Q: An isoleucine lies exposed among acidic side chains on our target, a PilZ domain-containing protein from Electrothrix.

The target is: MVDDSRFRKQDRVKLRGYIADITDGIYEYDAIVEDVSFEGLCLTDMSNKFAVEKKIYTAVIVGGPDADSYKLQVQPRWVRRHGDFIEVGFTVIRSPTKWKRFIRELIPKKGTVGMEGEWEHCSNLSVW

The starting antibody Fv is: VH: EVQLLESGGGLVQPGGSLRLTCATSGFSSDRYWFSWVRQAPGKGLEWVSSYSNEGSTAYYADSVKGRFTISRDNSKSTLSLHMNSLRAEDSALYFCAKGPKLEGGMVIRKSWGQGTLVTVSS VL: DIQMTQSPSTLSASVGDRVTITCRASQSISKALAWYQQKPGKAPKLLIYTATTLKSGVPSRFSGSGSGTEFTLTISSLQPDDFATYYCQHQSLDVNTFGQGTKVEIK

In silico complex, binder last:
């Protein structure tokens, strides 16, 4: 049986200088963006009190040279714990056109380069 | 949840020294910047100093340059402000604040402690 | 050095009023401006960063606008919890000047 993990992965790009505010409408959480893909978002340095639930959260992503902001609807898919903080992988459920354009411009075109390490999950410790 | 806790404030005579400490839980990323901000009684907020884990870079307000030193403590979870040659005008509540840096050099001070009081009085 | 000037210094308002606070920078700072709320005896609370981005958990009645040298914090319908002092700040690595503050008082 062929391992399809590489085909399930979307191209992921590590980001530096991007941050996130995330909320369920009641509680708010600070995070740092680790990486992005067409449909995915990995946030790190989140409070370990973030009770990961299979529901939709609002995430505001801010970064880039012009401090652009993007308001996303996201849903958690997995959690990795690091003691006092966690990493959370999200699926992007809804995003503005400017986000989709931003991601499209970041991710390299398909080819041999796309196979060689641009695919990287955040590690999985709990999956939904 | 990251929590900042300042300590080390107190009463000191002019010309004296104090060391303030800012403790944080969950401190694990090189992407965070730390700041000391003070507020004299009945006055507004005044930035004092900033420190980056990235590159061990420090910045100071002109009013404290040469007298105050920000440094990373031997504990990886703490930051210190060494204050020397203290003056009456240094009397204030000193807050520690933390947050990430965006591209373009904007620092976002998302988390704040509740402050530690420094009183410089004869 | 970049100076941040807030106006007004004090503002009296009633619940339900639209409140506008202005911050002017002595030089262009692009979008590098934060707004904080502070209540007596408490730490400052970040409301808005990068001029217009509302921090999560801050009520939507708060909004920020401006770029360059002129910035505005608006509270669309003042609530009892909003009586506080508000500060703008240049968000910089090396020079982090605050405005002098605007106290919003109950009329």
């Amino acid at each position: 049986m062929v391992d399809d993990s590489r085909f399930r992965k979307q191209d992921r790009v590590k980001l530096r200088g991007y941050i996130a505010d995330i909320t369920d409408g009641i509680y708010e959480y600070d995070a740092i963006v680790e990486d992005v893909s067409f449909e995915g978002l990995c946030l790190t340095d989140m409070s370990n009190k973030f009770a990961v639930e299979k529901k939709i959260y609002t995430a505001v992503i801010v970064g880039g040279p012009d401090a652009d902001s993007y308001k996303l609807q996201v849903q958690p898919r997995w959690v990795r714990r690091h003691g006092d903080f966690i990493e959370v992988g999200f699926t992007v459920i809804r995003s503005p056109t400017k986000w989709k354009r931003f991601i499209r411009e970041l991710i390299p075109k398909k080819g041999t380069v796309g196979m060689e390490g641009e695919w990287e999950h955040c590690s999985n410790l709990s999956v939904w | 949840e990251v929590q900042l806790l300042e300590s080390g404030g107190g009463l000191v005579q002019p010309g004296g020294s104090l060391r303030l400490t800012c403790a944080t839980s969950g401190f694990s990323s090189d992407r965070y910047w730390f700041s000391w901000v003070r507020q004299a009684p009945g006055k507004g907020l005044e930035w004092v100093s900033s420190y980056s884990n990235e590159g061990s870079t420090a910045y100071y307000a002109d009013s404290v340059k040469g007298r105050f030193t920000i440094s990373r403590d031997n504990s990886k979870s703490t930051l210190s402000l060494h204050m020397n040659s203290l003056r009456a005008e240094d009397s204030a509540l000193y807050f520690c604040a933390k947050g990430p840096k965006l591209e373009g050099g904007m620092v976002i001070r998302k988390s704040w402690g509740q402050g530690t009081l420094v009183t410089v009085s004869s | 050095d970049i100076q941040m000037t807030q106006s007004p210094s004090t503002l009296s308002a009633s619940v339900g009023d639209r409140v506008t606070i202005t911050c002017r920078a002595s030089q262009s700072i692009s979008k590098a401006l934060a707004w904080y709320q502070q209540k007596p005896g408490k730490a400052p609370k970040l409301l808005i960063y990068t001029a217009t981005t509302l921090k999560s958990g801050v009520p939507s009645r708060f909004s920020g606008s401006g770029s360059g040298t002129e910035f505005t914090l608006t509270i669309s319908s003042l609530q009892p919890d909003d009586f506080a002092t508000y500060y703008c700040q240049h968000q910089s690595l090396d020079v982090n000047t605050f405005g002098q503050g605007t106290k919003v008082e109950i009329k």

How should I read the comparisons?

A: Structures and binding outcomes alike are computed, not measured. HC and LC mark the antibody's heavy and light chains, each numbered sequentially; residues without either label are the target's. Each step modifies the baseline, the best design so far.

Q: We begin with HC proline 100 to tyrosine and HC glutamate 103 to glutamine, in CDR-H3. The originals touch Ile19 and Gly64, respectively. True or false: predicted binding weakens.

A: False, it strengthens, and both mutations enter the baseline. HC Tyr100 spans Ile19 and Ile32, while HC Gln103 stays against Gly64. Covering more hydrophobic surface and shedding a negative charge may both help.

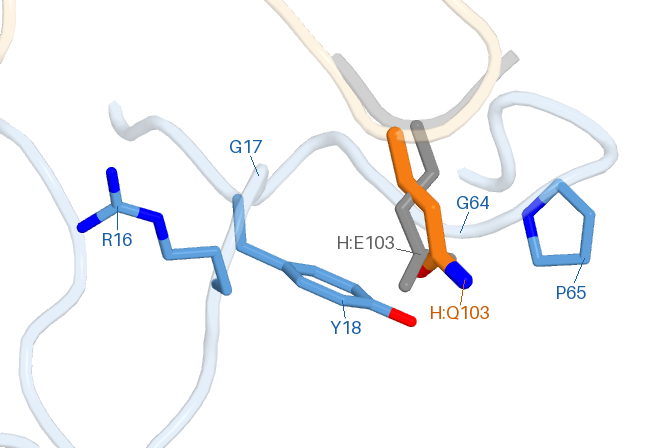
HC glutamate 103 to glutamine near Gly64 and Pro65, with the old side chain gray, the new orange and target residues blue. In every panel, a dashed line is a polar contact in that particular model; the discussion ignores those that don't recur across predictions.

Q: Take HC tyrosine 100 to glycine and LC threonine 53 to serine. The tyrosine covers both isoleucines; the CDR-L2 threonine grazes Val60, Val62 and Ser69. Is modelled binding better or worse?

A: Far worse. HC Gly100 only brushes Ile19, and LC Ser53 only Ser69. Losing the ring probably uncovers the hydrophobic patch.

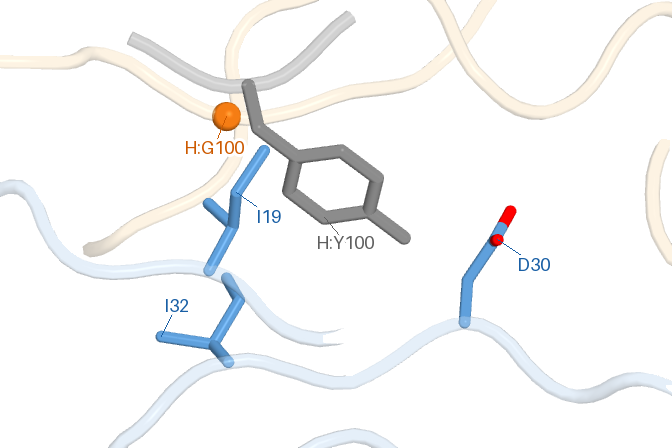
HC tyrosine 100 to glycine, with Ile19, Asp30 and Ile32.

Q: Now HC glutamine 103 to glutamate and HC methionine 106 to arginine, at contacts with Gly64 and Ala67. Claim: predicted binding stays about equal.

A: False; it is worse. Both contacts persist, and HC Arg106 hydrogen-bonds to Pro65's backbone, but LC Lys31 loses its bond to Ala67. Restoring negative charge near an acidic loop may contribute.

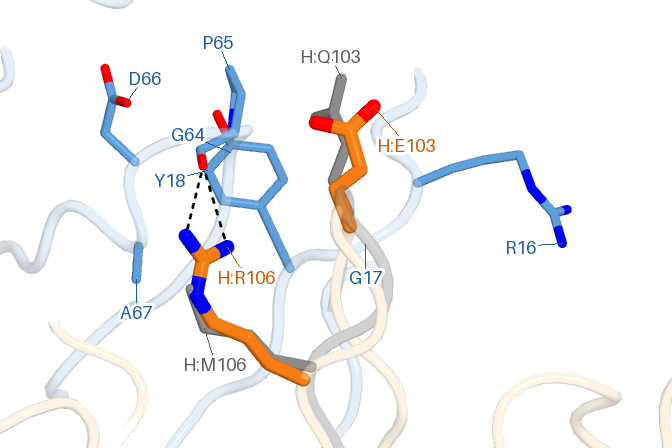
HC glutamine 103 to glutamate and methionine 106 to arginine, beside Gly64, Pro65 and Ala67.

Q: In CDR-H3, consider HC lysine 101 to proline and HC arginine 109 to isoleucine. The lysine skims Gly17; the arginine has no lasting contact. True or false: this variant is expected to bind less tightly.

A: False; it is predicted to bind more tightly and becomes the baseline. Neither position gains contacts, though HC Leu102 now reaches Gly63. The contacts explain little; proline might steady the loop.

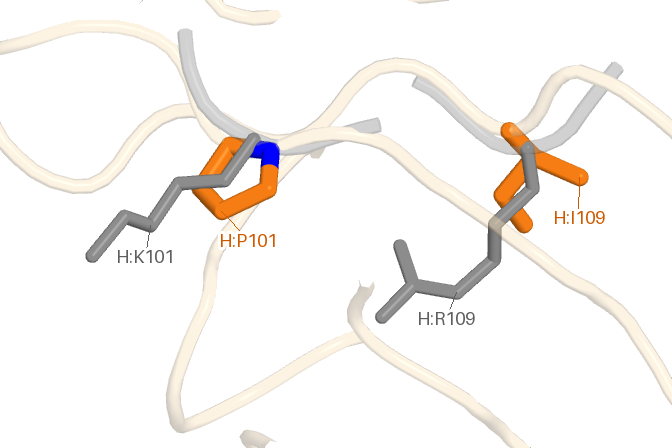
HC lysine 101 to proline and arginine 109 to isoleucine, with no target residue close enough to draw.

Q: This step pairs HC arginine 31 to glutamine with LC lysine 31 to methionine. The CDR-H1 arginine lies against Arg16; the CDR-L1 lysine hydrogen-bonds to the backbone of Asp66 and Ala67. Tag the prediction: better, worse or tie.

A: Worse. HC Gln31 removes a like-charge pairing and bonds to Gly17's backbone, but LC Met31 disengages. The lost lysine bonds plausibly outweigh any relief.

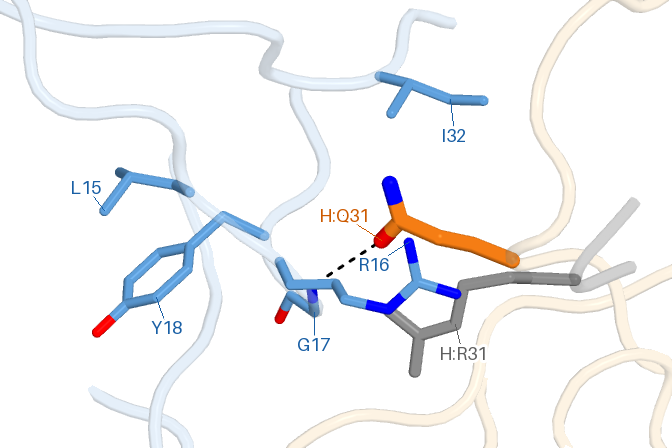
HC arginine 31 to glutamine, near Arg16 and Gly17.

Q: Try HC tyrosine 100 to phenylalanine and HC methionine 106 to isoleucine. The tyrosine meets Gly17, Ile19 and Ile32, the methionine Ala67. Where does predicted binding stand?

A: Level with the baseline, which stays. HC Phe100 keeps those contacts and adds Tyr18, while HC Ile106 hardly reaches Ala67. The ring seems to matter more than its hydroxyl.

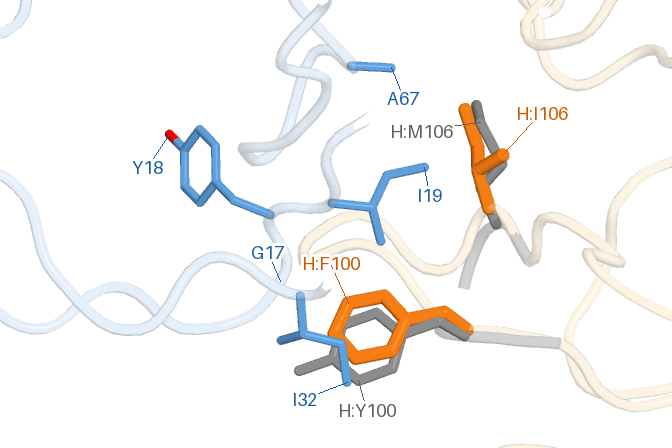
HC tyrosine 100 to phenylalanine and methionine 106 to isoleucine, with Ile19, Ile32 and Ala67.

Q: HC arginine 31 to glutamine now accompanies LC lysine 55 to glutamine. The arginine touches Arg16; the CDR-L2 lysine forms salt bridges with Asp21 and Asp30. True or false: the pair weakens computed binding.

A: True, it weakens. HC Gln31 still meets Arg16, but neutral LC Gln55 only grazes the aspartates. The missing salt bridges are a likely cost, though neither mutation is tested alone.

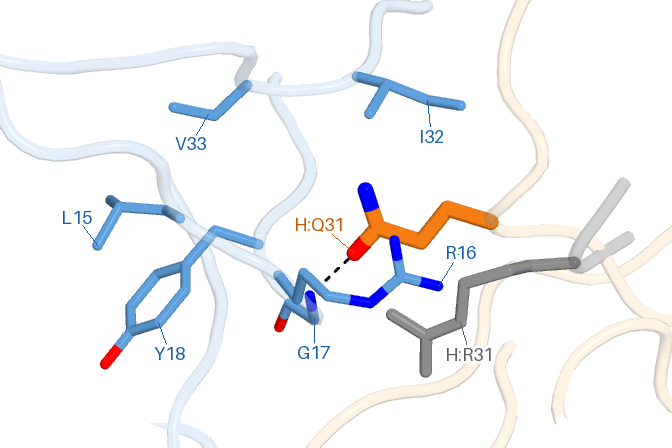
HC arginine 31 to glutamine, with Arg16, Ile32 and Val33.

Q: What about HC arginine 31 to phenylalanine and LC threonine 50 to glutamine, which rest on Arg16 and Ala67 beforehand? Is predicted binding better or worse?

A: Far worse. LC Gln50 keeps Ala67, but HC Phe31 merely brushes Ile32. HC Ser28 loses a hydrogen bond to Asp45, and CDR-H3 loses contact with Gly63 and Ala67, suggesting a wider disturbance.

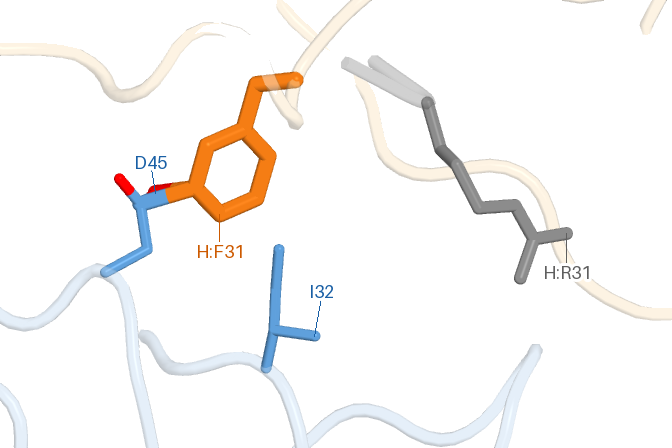
HC arginine 31 to phenylalanine near Ile32 and Asp45, with the old binder laid onto the new pose.

Q: Next come LC lysine 31 to arginine and LC tyrosine 49 to aspartate. The lysine bonds to Asp66 and Ala67; the framework tyrosine leans on Val62. Claim: variant and baseline bind about equally in the prediction.

A: False; the variant is far worse. LC Arg31 preserves both backbone bonds, but LC Asp49 makes no stable contact, and LC Lys55 loses its bridge to Asp30. Replacing a ring with an acid near target aspartates is the likelier cause.

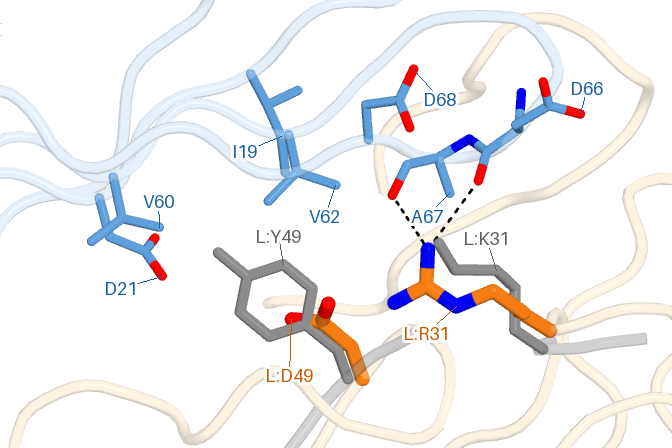
LC lysine 31 to arginine and tyrosine 49 to aspartate, with Asp21, Val62, Asp66 and Ala67.

Q: Consider HC serine 28 to lysine and HC leucine 102 to asparagine. The CDR-H1 serine bonds to Asp45 and touches Phe85; the leucine sits against Ile19 and Gly63. True or false: modelled binding is less tight.

A: True, by a wide margin. HC Lys28 keeps the backbone bond to Asp45 but loses the side-chain one. HC Asn102 leaves Ile19 for Gly17 and Gly64's backbone, probably a poor exchange for hydrophobic burial.

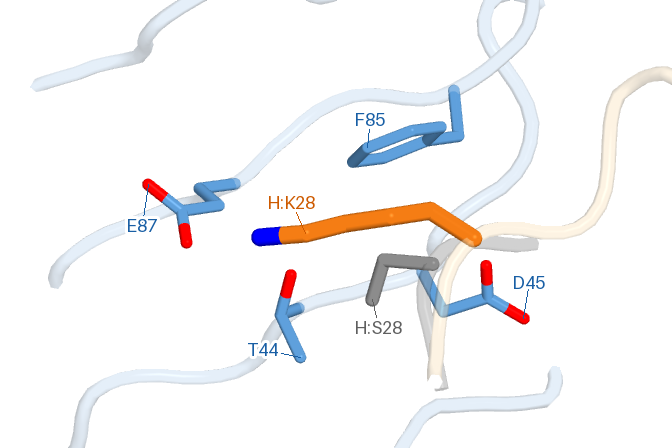
HC serine 28 to lysine, beside Asp45 and Phe85.

Q: From those same baseline contacts, take HC serine 28 to tyrosine and HC leucine 102 to histidine. Is the prediction better, worse or a tie?

A: Much worse. HC Tyr28 loses both Asp45 bonds, and HC His102 touches Val62 instead of Ile19. Bulk at the first position, polarity at the second, or both may be responsible.

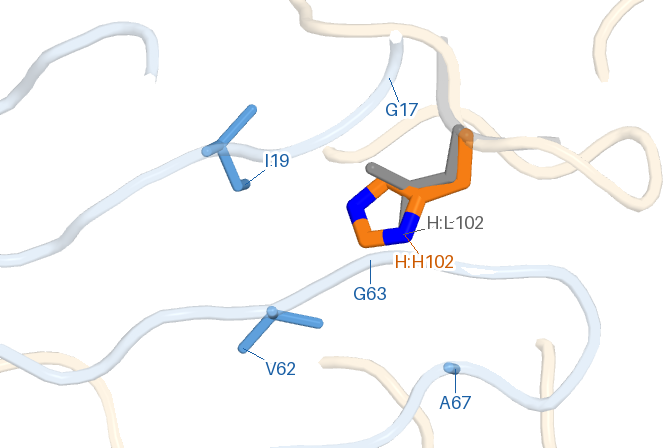
HC leucine 102 to histidine, with Ile19, Val62 and Gly63.

Q: In CDR-H1, try HC glycine 26 to histidine and HC phenylalanine 27 to tyrosine. Both originals skim Asp45 and Phe85, and the glycine also Asp84. Where does expected binding stand?

A: Level with the baseline, so neither is kept. The replacements also touch only lightly, suggesting a tolerant rim.

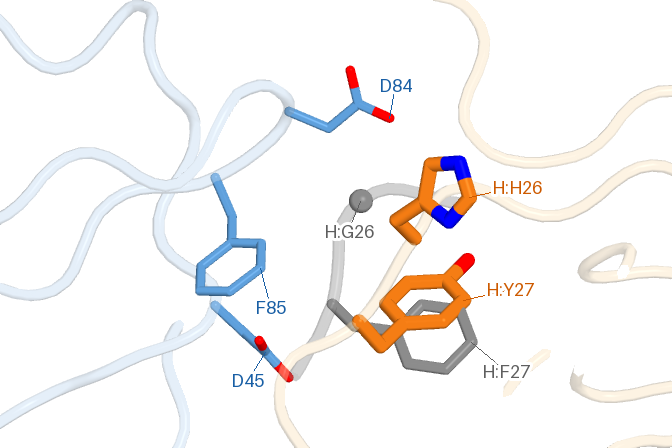
HC glycine 26 to histidine and phenylalanine 27 to tyrosine near Asp45, Asp84 and Phe85, with the old binder laid onto the new pose.

Q: This step combines HC isoleucine 108 to valine with LC valine 95 to proline. The isoleucine contacts Ile19; the CDR-L3 valine has no consistent partner. True or false: predicted binding weakens.

A: False, it strengthens, and both join the baseline. HC Val108 retains Ile19, while LC Pro95 stays off the target. HC Tyr100 adds Asp30, HC Leu102 moves from Gly63 to Val62, and HC Arg31 from Arg16 to Ile32. The benefit may come indirectly from loops resettling.

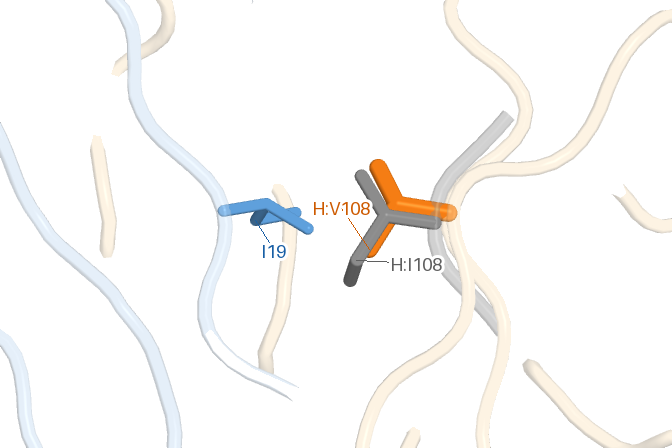
HC isoleucine 108 to valine, beside Ile19.

Q: Now HC proline 101 to tyrosine and HC glutamine 103 to glutamate. The proline grazes Gly17 and Ile19; the glutamine rests on Gly64 and Pro65. Is computed binding better or worse?

A: Worse. HC Tyr101 still only grazes, and HC Glu103 gains a backbone bond with Gly17 but loses Pro65. HC Val108 also leaves Ile19. Added negative charge or a looser loop could explain it.

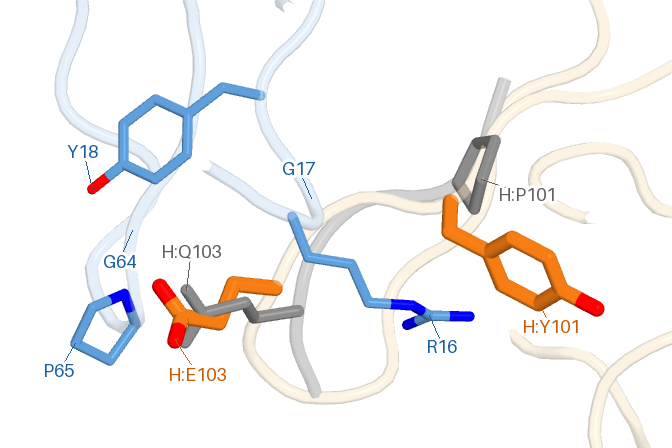
HC proline 101 to tyrosine and glutamine 103 to glutamate, with Gly17, Gly64 and Pro65.

Q: Take HC tyrosine 100 to isoleucine and HC leucine 102 to asparagine. Both originals touch Ile19; the tyrosine also meets Asp30 and Ile32, the leucine Val62. Claim: predicted binding is about equal.

A: False; it is far worse. HC Ile100 keeps both isoleucines but loses Asp30, while HC Asn102 abandons Ile19 and Val62 for Gly17 and Gly64. Suspicion again falls on losing leucine, though it is never replaced alone.

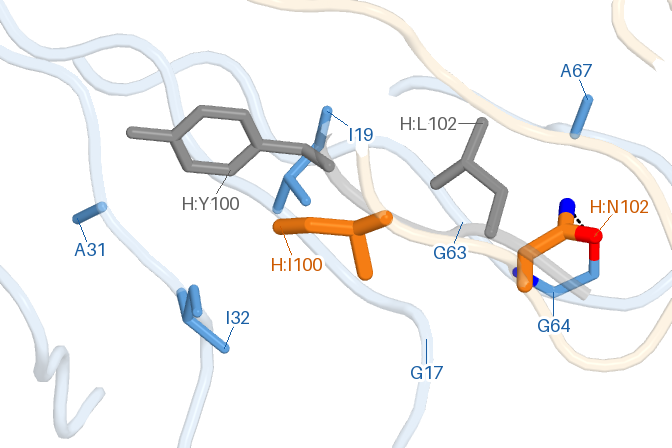
HC tyrosine 100 to isoleucine and leucine 102 to asparagine, with Gly17, Ile19, Ile32 and Gly64.

Q: Consider HC tyrosine 32 to arginine and LC lysine 55 to glutamate. The tyrosine touches Ile32 and bonds to Asp45; the lysine bridges Asp21 and Asp30. True or false: the variant is predicted to bind less tightly.

A: True, far less. HC Arg32 forms a salt bridge with Asp45 but leaves Ile32. LC Glu55 loses both bridges and puts a negative charge beside Asp21, probably turning attraction into repulsion.

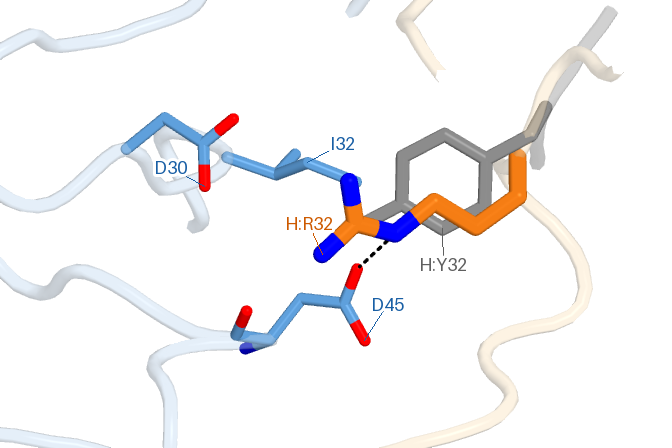
HC tyrosine 32 to arginine, with Asp30, Ile32 and Asp45.

Q: Which design comes out best overall?

A: The one carrying HC Tyr100, HC Pro101, HC Gln103, HC Val108, HC Ile109 and LC Pro95. It is predicted to bind far better than the start, with a confidently modelled interface.

Its sequence is: VH: EVQLLESGGGLVQPGGSLRLTCATSGFSSDRYWFSWVRQAPGKGLEWVSSYSNEGSTAYYADSVKGRFTISRDNSKSTLSLHMNSLRAEDSALYFCAKGYPLQGGMVVIKSWGQGTLVTVSS VL: DIQMTQSPSTLSASVGDRVTITCRASQSISKALAWYQQKPGKAPKLLIYTATTLKSGVPSRFSGSGSGTEFTLTISSLQPDDFATYYCQHQSLDPNTFGQGTKVEIK

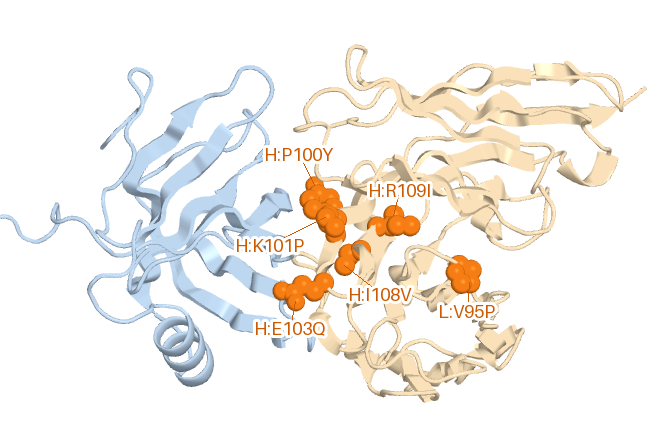
The whole final complex, target pale blue and binder pale orange, with side chains changed from the start as orange spheres.

Q: What does this target want from a binder?

A: The predictions favor hydrophobic cover over Ile19, Ile32 and Val62: an aromatic ring at HC 100, leucine at HC 102, and tyrosines at HC 32 and LC 49. Around that patch, they favor lysines at LC 55 and HC 110 facing Asp21 and Asp30, a hydrogen-bond donor at LC 31 for Asp66's backbone, a small serine at HC 28, and arginine at HC 31, which pairs with Glu34. Prolines at HC 101 and LC 95 may help shape the loops.

They disfavor acids at LC 49, LC 55 and HC 103, polar replacements at HC 102, and glycine at HC 100. Because every step pairs two mutations, each preference at a single position remains an inference.